Interviewer: How does a small protein grip a surface that mixes oily and aromatic side chains with polar groups that water already satisfies? That is the problem at this site on 8-oxo-dGTP diphosphatase from Vibrio.

The target sequence is: MPPVHPCVSFLFIDQDKVLLEQRSKEKSCDPDMVAIPGGHMETGESQTETLLREIREELGVDALTYHYLCSLYHPTSELQLLHYYVVTQWQGEIQSHEADTVFWSKVTDFAPATEADKTALKELLRLQAEGLF

The starting 69-residue minibinder is: SKKEIRELISEIIKRIEELIEELEENGGDSEEIKEMIEFLWDFLKYLILKYRVAVPSPEHPNAKLNDNN

Here is the predicted structure of the unmutated complex.
Amino acid sequence: MPPVHPCVSFLFIDQDKVLLEQRSKEKSCDPDMVAIPGGHMETGESQTETLLREIREELGVDALTYHYLCSLYHPTSELQLLHYYVVTQWQGEIQSHEADTVFWSKVTDFAPATEADKTALKELLRLQAEGLF
Amino acid sequence: SKKEIRELISEIIKRIEELIEELEENGGDSEEIKEMIEFLWDFLKYLILKYRVAVPSPEHPNAKLNDNN
Repeated sequence: MPPVHPCVSFLFIDQDKVLLEQRSKEKSCDPDMVAIPGGHMETGESQTETLLREIREELGVDALTYHYLCSLYHPTSELQLLHYYVVTQWQGEIQSHEADTVFWSKVTDFAPATEADKTALKELLRLQAEGLF
Repeated sequence: SKKEIRELISEIIKRIEELIEELEENGGDSEEIKEMIEFLWDFLKYLILKYRVAVPSPEHPNAKLNDNN
């Protein structure tokens, strides 16, 4: 069994806000936490294939414009490798199919619970300051 | 440096993978291998949580890393 579990996380952005989820208390990883939504890569998927599948599964929308942000390790009961993508355009009405709820939060509130997600938000702000998003 | 920490993290992960394979070849029966895996895992988590360095992705070989943060 490999020790590293690749995942994709996605940052939906609307101006100075990012879409976050309130994870269920029943989740095996990071239960009852505010988090950036995402999911595990399946065997044979590219990061982009995972990104589009997970967005549709969790939020019920189709991503139209997205950009790679960074990759970070997140140690839980397993070592996750989180590939973060910024999503700036999508088609459809955002829903919450897996998390208890989803909500918009100011990026600068650093609301996600995990250090990996907070680091991803710092990187987003750095690149926004450089004019890239 | 964050570059040195990133390289160390990569080497520890590689070493853990090698030890897991060695353990499986021995039918899971080596307490010494299990203890080394546990030590390396704890050290790996410490480095990740302390330094929070970005890692390279093969799908994005030209992406900038957070070496200057």

Designer: It approaches with two helices and a loop. Every structure and binding effect here is computed, not measured. Each variant is built on, and compared with, the best design so far, the incumbent.

Interviewer: Does histidine in place of Glu17, in the binder's first helix, make a stronger binder?

Designer: No, an equivalent one, as predicted. Glutamate rests against the target's Pro3, whereas histidine only grazes its Met1. The starting design stays.

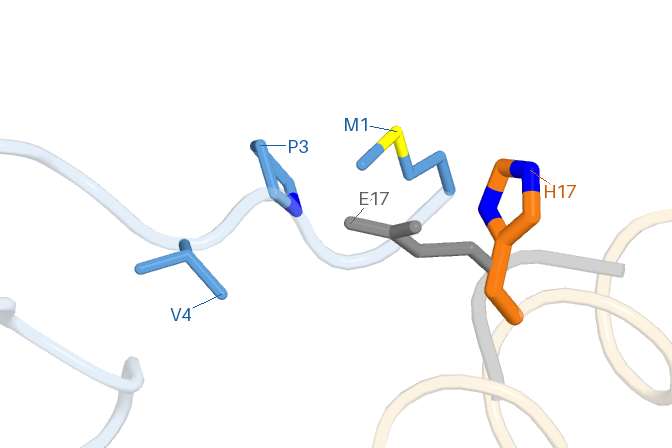
Histidine in place of Glu17, with the old side chain gray, the new one orange, and target residues Met1, Pro3 and Val4 blue. The close-ups each come from a single predicted structure, whose polar contacts are dashed; the text follows the consensus of the predictions, so the two can differ.

Interviewer: Does tryptophan in place of Glu59, in the loop, leave binding intact?

Designer: No, it severely impairs predicted binding. Glutamate lies against the target's Ser46 and Gln47, hydrogen-bonding to the latter's backbone. A bulky indole probably cannot substitute, though this variant has no reliable placement to inspect.

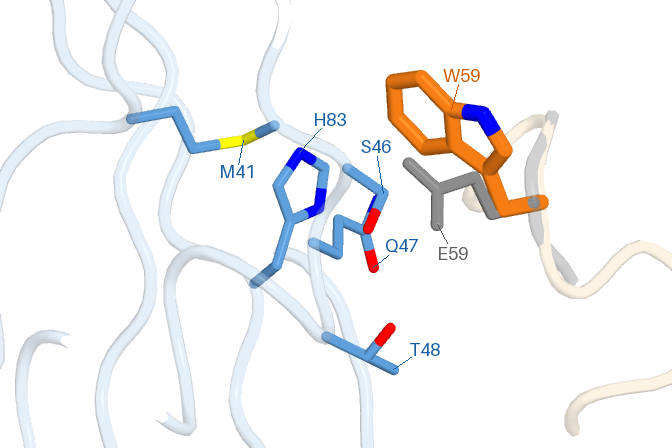
Tryptophan in place of Glu59, with target Ser46, Gln47 and Thr48.

Interviewer: What's the effect of methionine in place of both Ile13 and Glu24, in the first helix?

Designer: Negative, by prediction. Position 13 keeps the target's Tyr73 and Leu79 but loses Val4, while position 24 loses its hydrogen bond to the target's Met1 backbone. Either loss could matter.

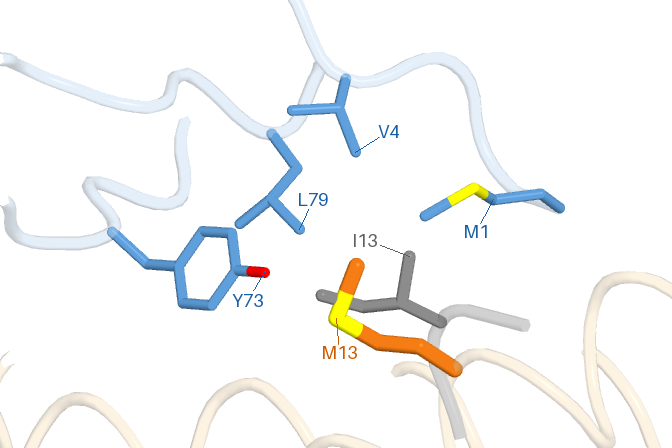
Methionine in place of Ile13, with target Val4, Tyr73 and Leu79.

Interviewer: With tyrosine in place of the loop's Arg52, would binding suffer?

Designer: Yes, predicted binding suffers. Both side chains meet the target's Glu115 and Ala116, but binder Ile13 and Trp41 lose target Leu79 and Glu78, respectively. Perhaps the rigid ring shifts the helices.

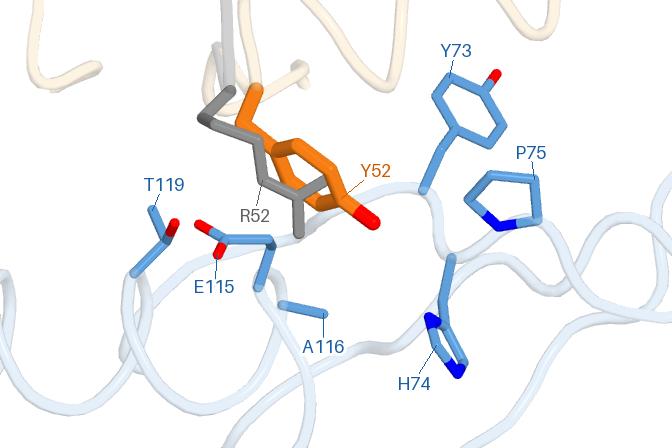
Tyrosine in place of Arg52, with target Glu115, Ala116 and Thr119.

Interviewer: Is the variant with lysine in place of Glu59 stronger?

Designer: No, it is predicted to be far weaker, with no dependable bound arrangement. Lysine reverses the charge and cannot accept a hydrogen bond from the target's Gln47 backbone, a plausible cause.

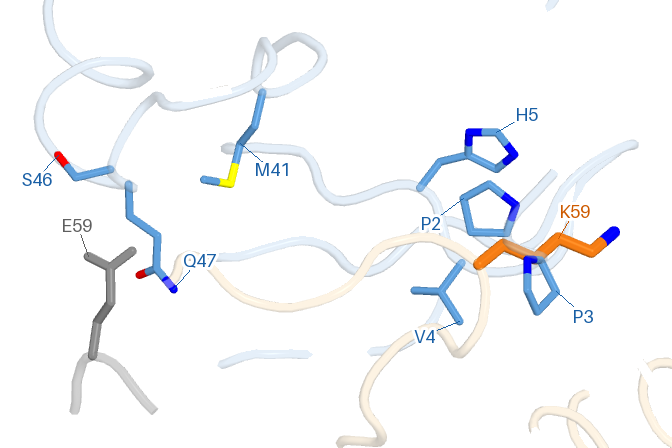
Lysine in place of Glu59, overlaid on the earlier design's pose, with target Ser46 and Gln47.

Interviewer: Does binding survive valine in place of Ile20, in the first helix, plus phenylalanine in place of the loop's Val55?

Designer: Yes, essentially untouched in the prediction. Position 20 loses the target's Pro3. Phenylalanine keeps contact with target Tyr73 and the backbone-to-backbone hydrogen bond with Ser71, which may explain the tolerance. Neither swap is kept.

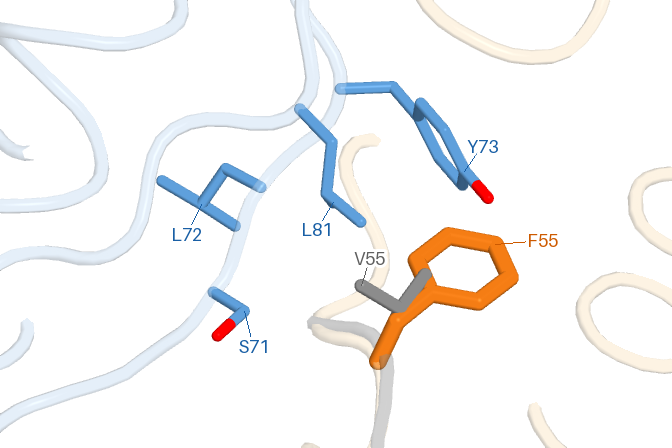
Phenylalanine in place of Val55, with target Ser71 and Tyr73.

Interviewer: What's the effect of alanine in place of Leu44, in the second helix, with isoleucine in place of the loop's Ala54?

Designer: Neutral, as computed. Leu44 only skims the target's Leu79, and its replacement makes no lasting contact. Isoleucine reaches the target's Cys70, Leu72 and Glu123, but the pair brings no net gain and is dropped.

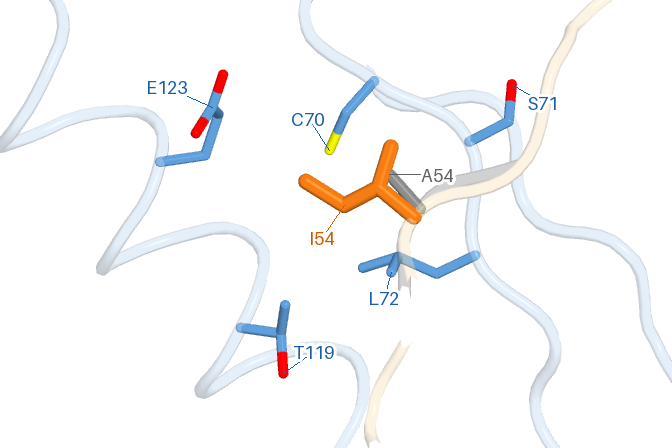
Isoleucine in place of Ala54, with target Cys70, Leu72 and Glu123.

Interviewer: Would phenylalanine in place of the loop's Ser57 hurt binding?

Designer: Yes, predicted binding suffers badly. Serine hydrogen-bonds to the target's Gln47 and nestles against its Tyr68. Phenylalanine lacks the hydroxyl and may be too large, although its placement is uncertain.

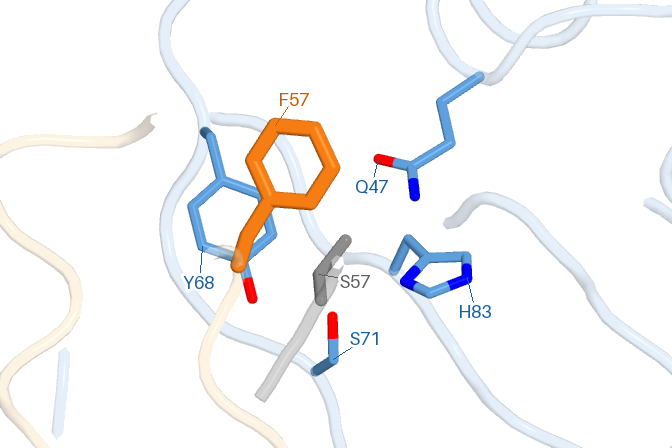
Phenylalanine in place of Ser57, with target Gln47 and Tyr68.

Interviewer: Does methionine in place of Ala54 give a stronger binder?

Designer: Yes, stronger by prediction, and it becomes the incumbent. Alanine scarcely reaches the target's Ser71 and Leu72; methionine settles against its Cys70, Leu72 and Glu123. Isoleucine reaches those same residues, so methionine's flexible, unbranched chain may fit better, though the accompanying swap at 44 clouds that comparison.

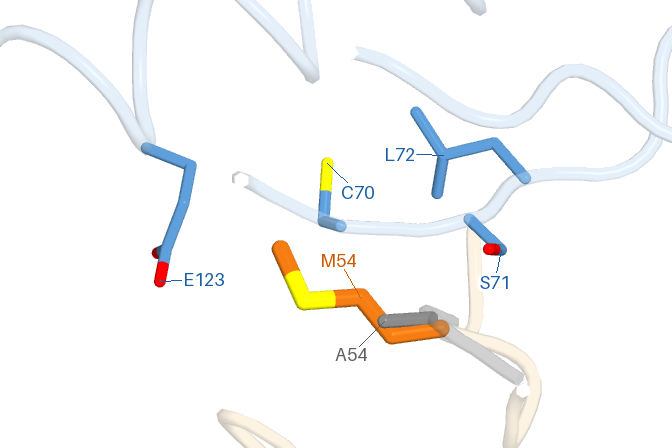
Methionine in place of Ala54, with target Cys70, Leu72 and Glu123.

Interviewer: Does histidine in place of Ile9, in the first helix, leave binding intact?

Designer: No, it impairs modelled binding. Isoleucine leans on the target's Tyr73, which histidine merely brushes. New hydrogen bonds elsewhere apparently fail to repay that lost hydrophobic contact.

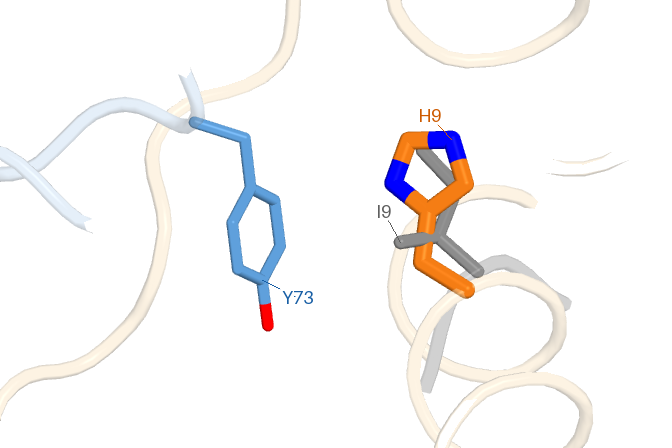
Histidine in place of Ile9, with target Tyr73.

Interviewer: What comes of glutamine in place of Glu24 with asparagine in place of the loop's His60?

Designer: Positive, as predicted, and both carry forward. Position 24 hardly meets the target's Met1 in either design. Asparagine keeps histidine's hydrogen bonds to target Gln47 and Tyr85 and its contact with Tyr68, while giving up packing against Tyr85. The contacts don't explain the gain, and neither swap is isolated.

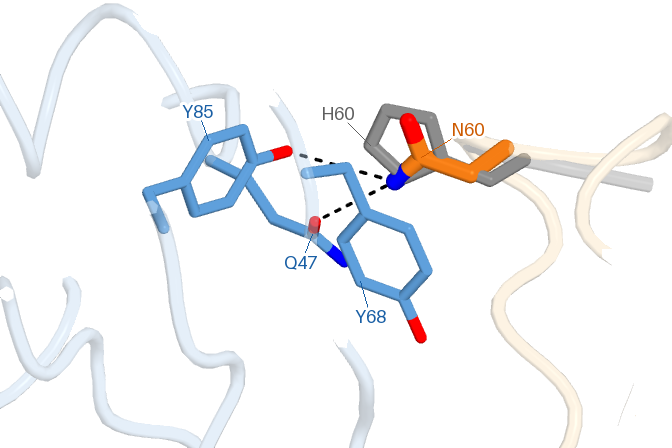
Asparagine in place of His60, with target Gln47, Tyr68 and Tyr85.

Interviewer: With methionine in place of Arg52, would binding suffer?

Designer: No, predicted binding actually improves, making this the incumbent. Arginine by now forms a salt bridge with the target's Glu115. Methionine trades that for packing against target Leu72, Glu115, Ala116 and Thr119. Given tyrosine's result, this patch seems to prefer a flexible nonpolar chain.

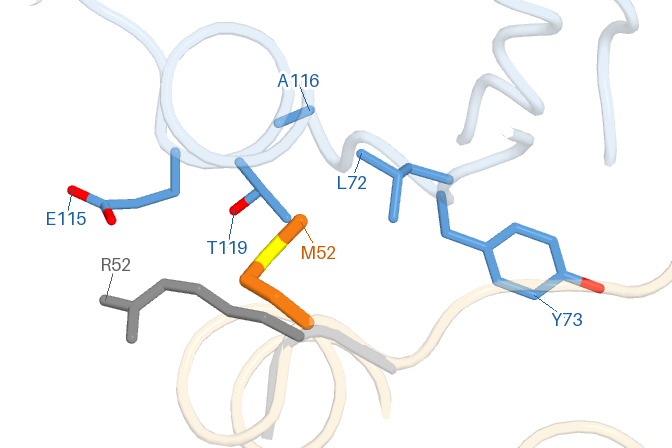
Methionine in place of Arg52, with target Leu72, Glu115, Ala116 and Thr119.

Interviewer: Is binding stronger with methionine in place of the loop's Ala63?

Designer: No, it is computed to be equivalent. Both side chains touch the target's Tyr68, and the extra length finds no new partner. Alanine stays.

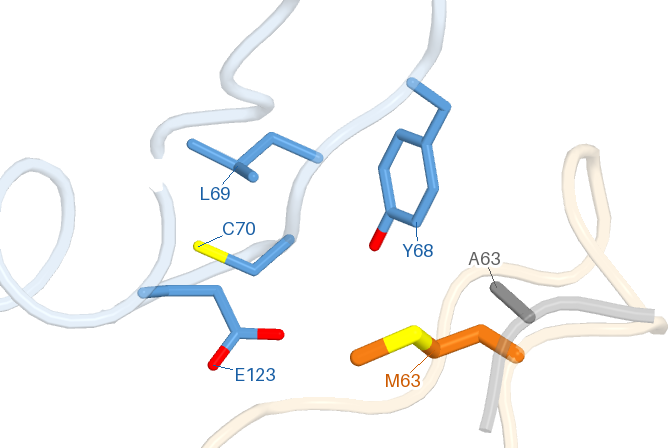
Methionine in place of Ala63, with target Tyr68, Leu69 and Cys70.

Interviewer: Do asparagine in place of Ile13 and threonine in place of Glu59 preserve binding?

Designer: No, they greatly impair predicted binding. Asparagine gives up isoleucine's close fit against the target's Val4, Tyr73 and Leu79. Threonine hydrogen-bonds to target Gln47 and Tyr85, while binder Asn60 loses its bonds to both. The damage could come from either site or both.

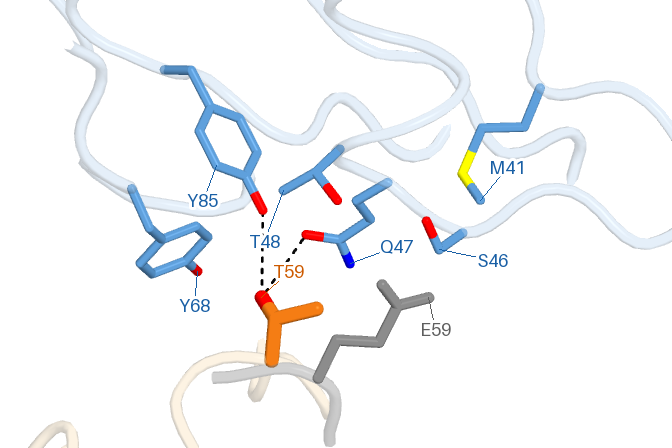
Threonine in place of Glu59, with target Ser46, Gln47 and Tyr85.

Interviewer: What's the effect of glutamate in place of Gln24 with glycine in place of Met52?

Designer: Negative, in the prediction. Position 24 loses only a glancing contact, whereas glycine, lacking a side chain, keeps just a faint touch on the target's Leu72 and Thr119. Lost packing is a plausible cause, but the swaps aren't separated.

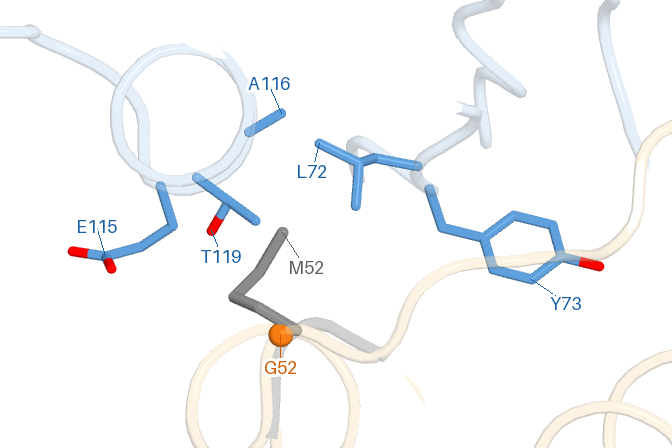
Glycine in place of Met52, with target Leu72, Glu115 and Thr119.

Interviewer: Would binding suffer with tyrosine in place of Leu49, in the second helix, and isoleucine in place of Met54?

Designer: Yes, it is expected to suffer. Tyrosine adds a hydrogen bond to the target's Pro75 backbone, and isoleucine keeps methionine's partners. However, binder Met52 and Val55 both lose target Leu72, and Val55 also loses target Leu81, suggesting that the pair loosens neighboring packing.

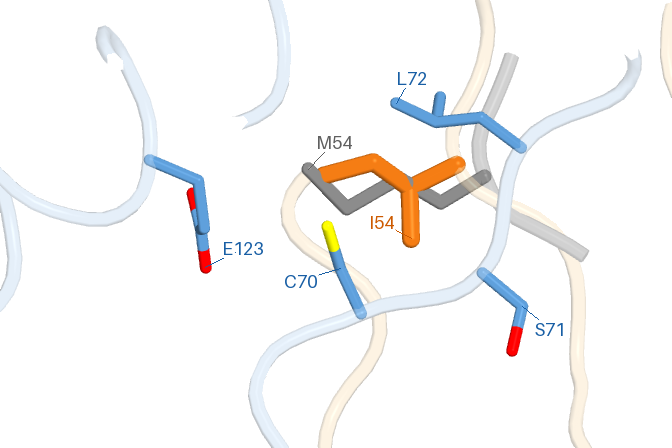
Isoleucine in place of Met54, with target Cys70, Leu72 and Glu123.

Interviewer: Does valine in place of Ile13, with tyrosine in place of the second helix's Ile48, strengthen binding?

Designer: No, predicted binding is far weaker. Both isoleucines press on the target's Tyr73, with Ile48 also meeting its Pro75. Shrinking one and enlarging the other may spoil that shared fit, but no trustworthy structure emerges to confirm it.

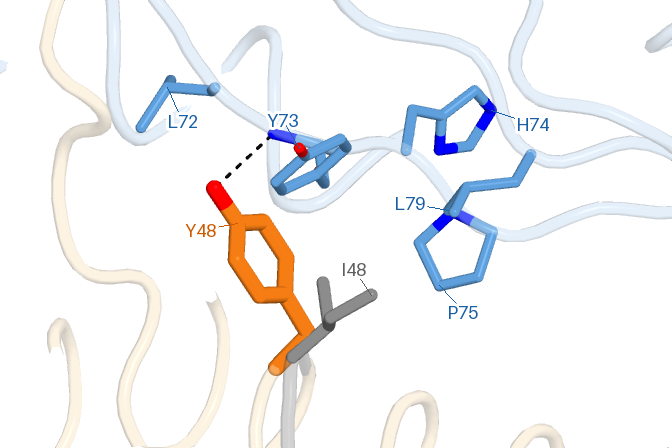
Tyrosine in place of Ile48, with target Tyr73, Pro75 and Leu79.

Interviewer: Which design comes out best?

Designer: The one carrying Gln24, Met52, Met54 and Asn60. It is predicted to bind far better than the start, with a confidently modelled interface.

Its sequence is: SKKEIRELISEIIKRIEELIEELQENGGDSEEIKEMIEFLWDFLKYLILKYMVMVPSPENPNAKLNDNN

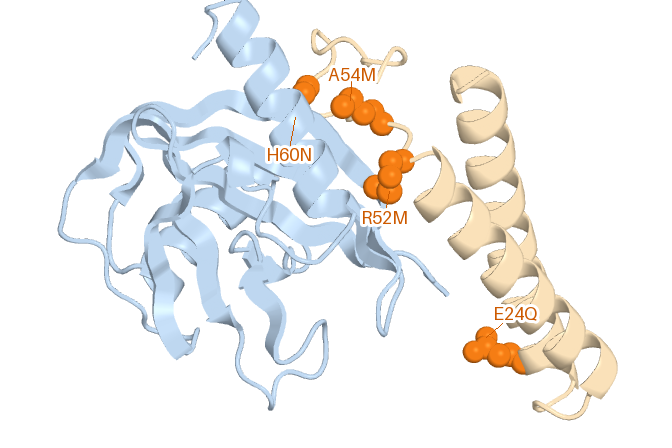
The whole final complex, with the target pale blue, the binder pale orange, and side chains that differ from the start as orange spheres.

Interviewer: So what does this target want from a binder?

Designer: The predictions favor isoleucines at binder positions 9, 13 and 48, around the target's Tyr73, and flexible, nonpolar methionines at 52 and 54, around its Leu72. Binder position 55 pairs its backbone with target Ser71 and tolerates valine or phenylalanine. Around target Gln47, they favor the binder's polar Ser57, Glu59 and Asn60, the last alongside Gln24. Binder positions 17, 20 and 63 look more forgiving.

They argue against bulky rings at 52, 57 or 59, lysine at 59, polar replacements for the isoleucines, and probably glycine at 52. A new hydrogen bond or contact is no guarantee of a predicted gain, especially when neighboring residues lose theirs.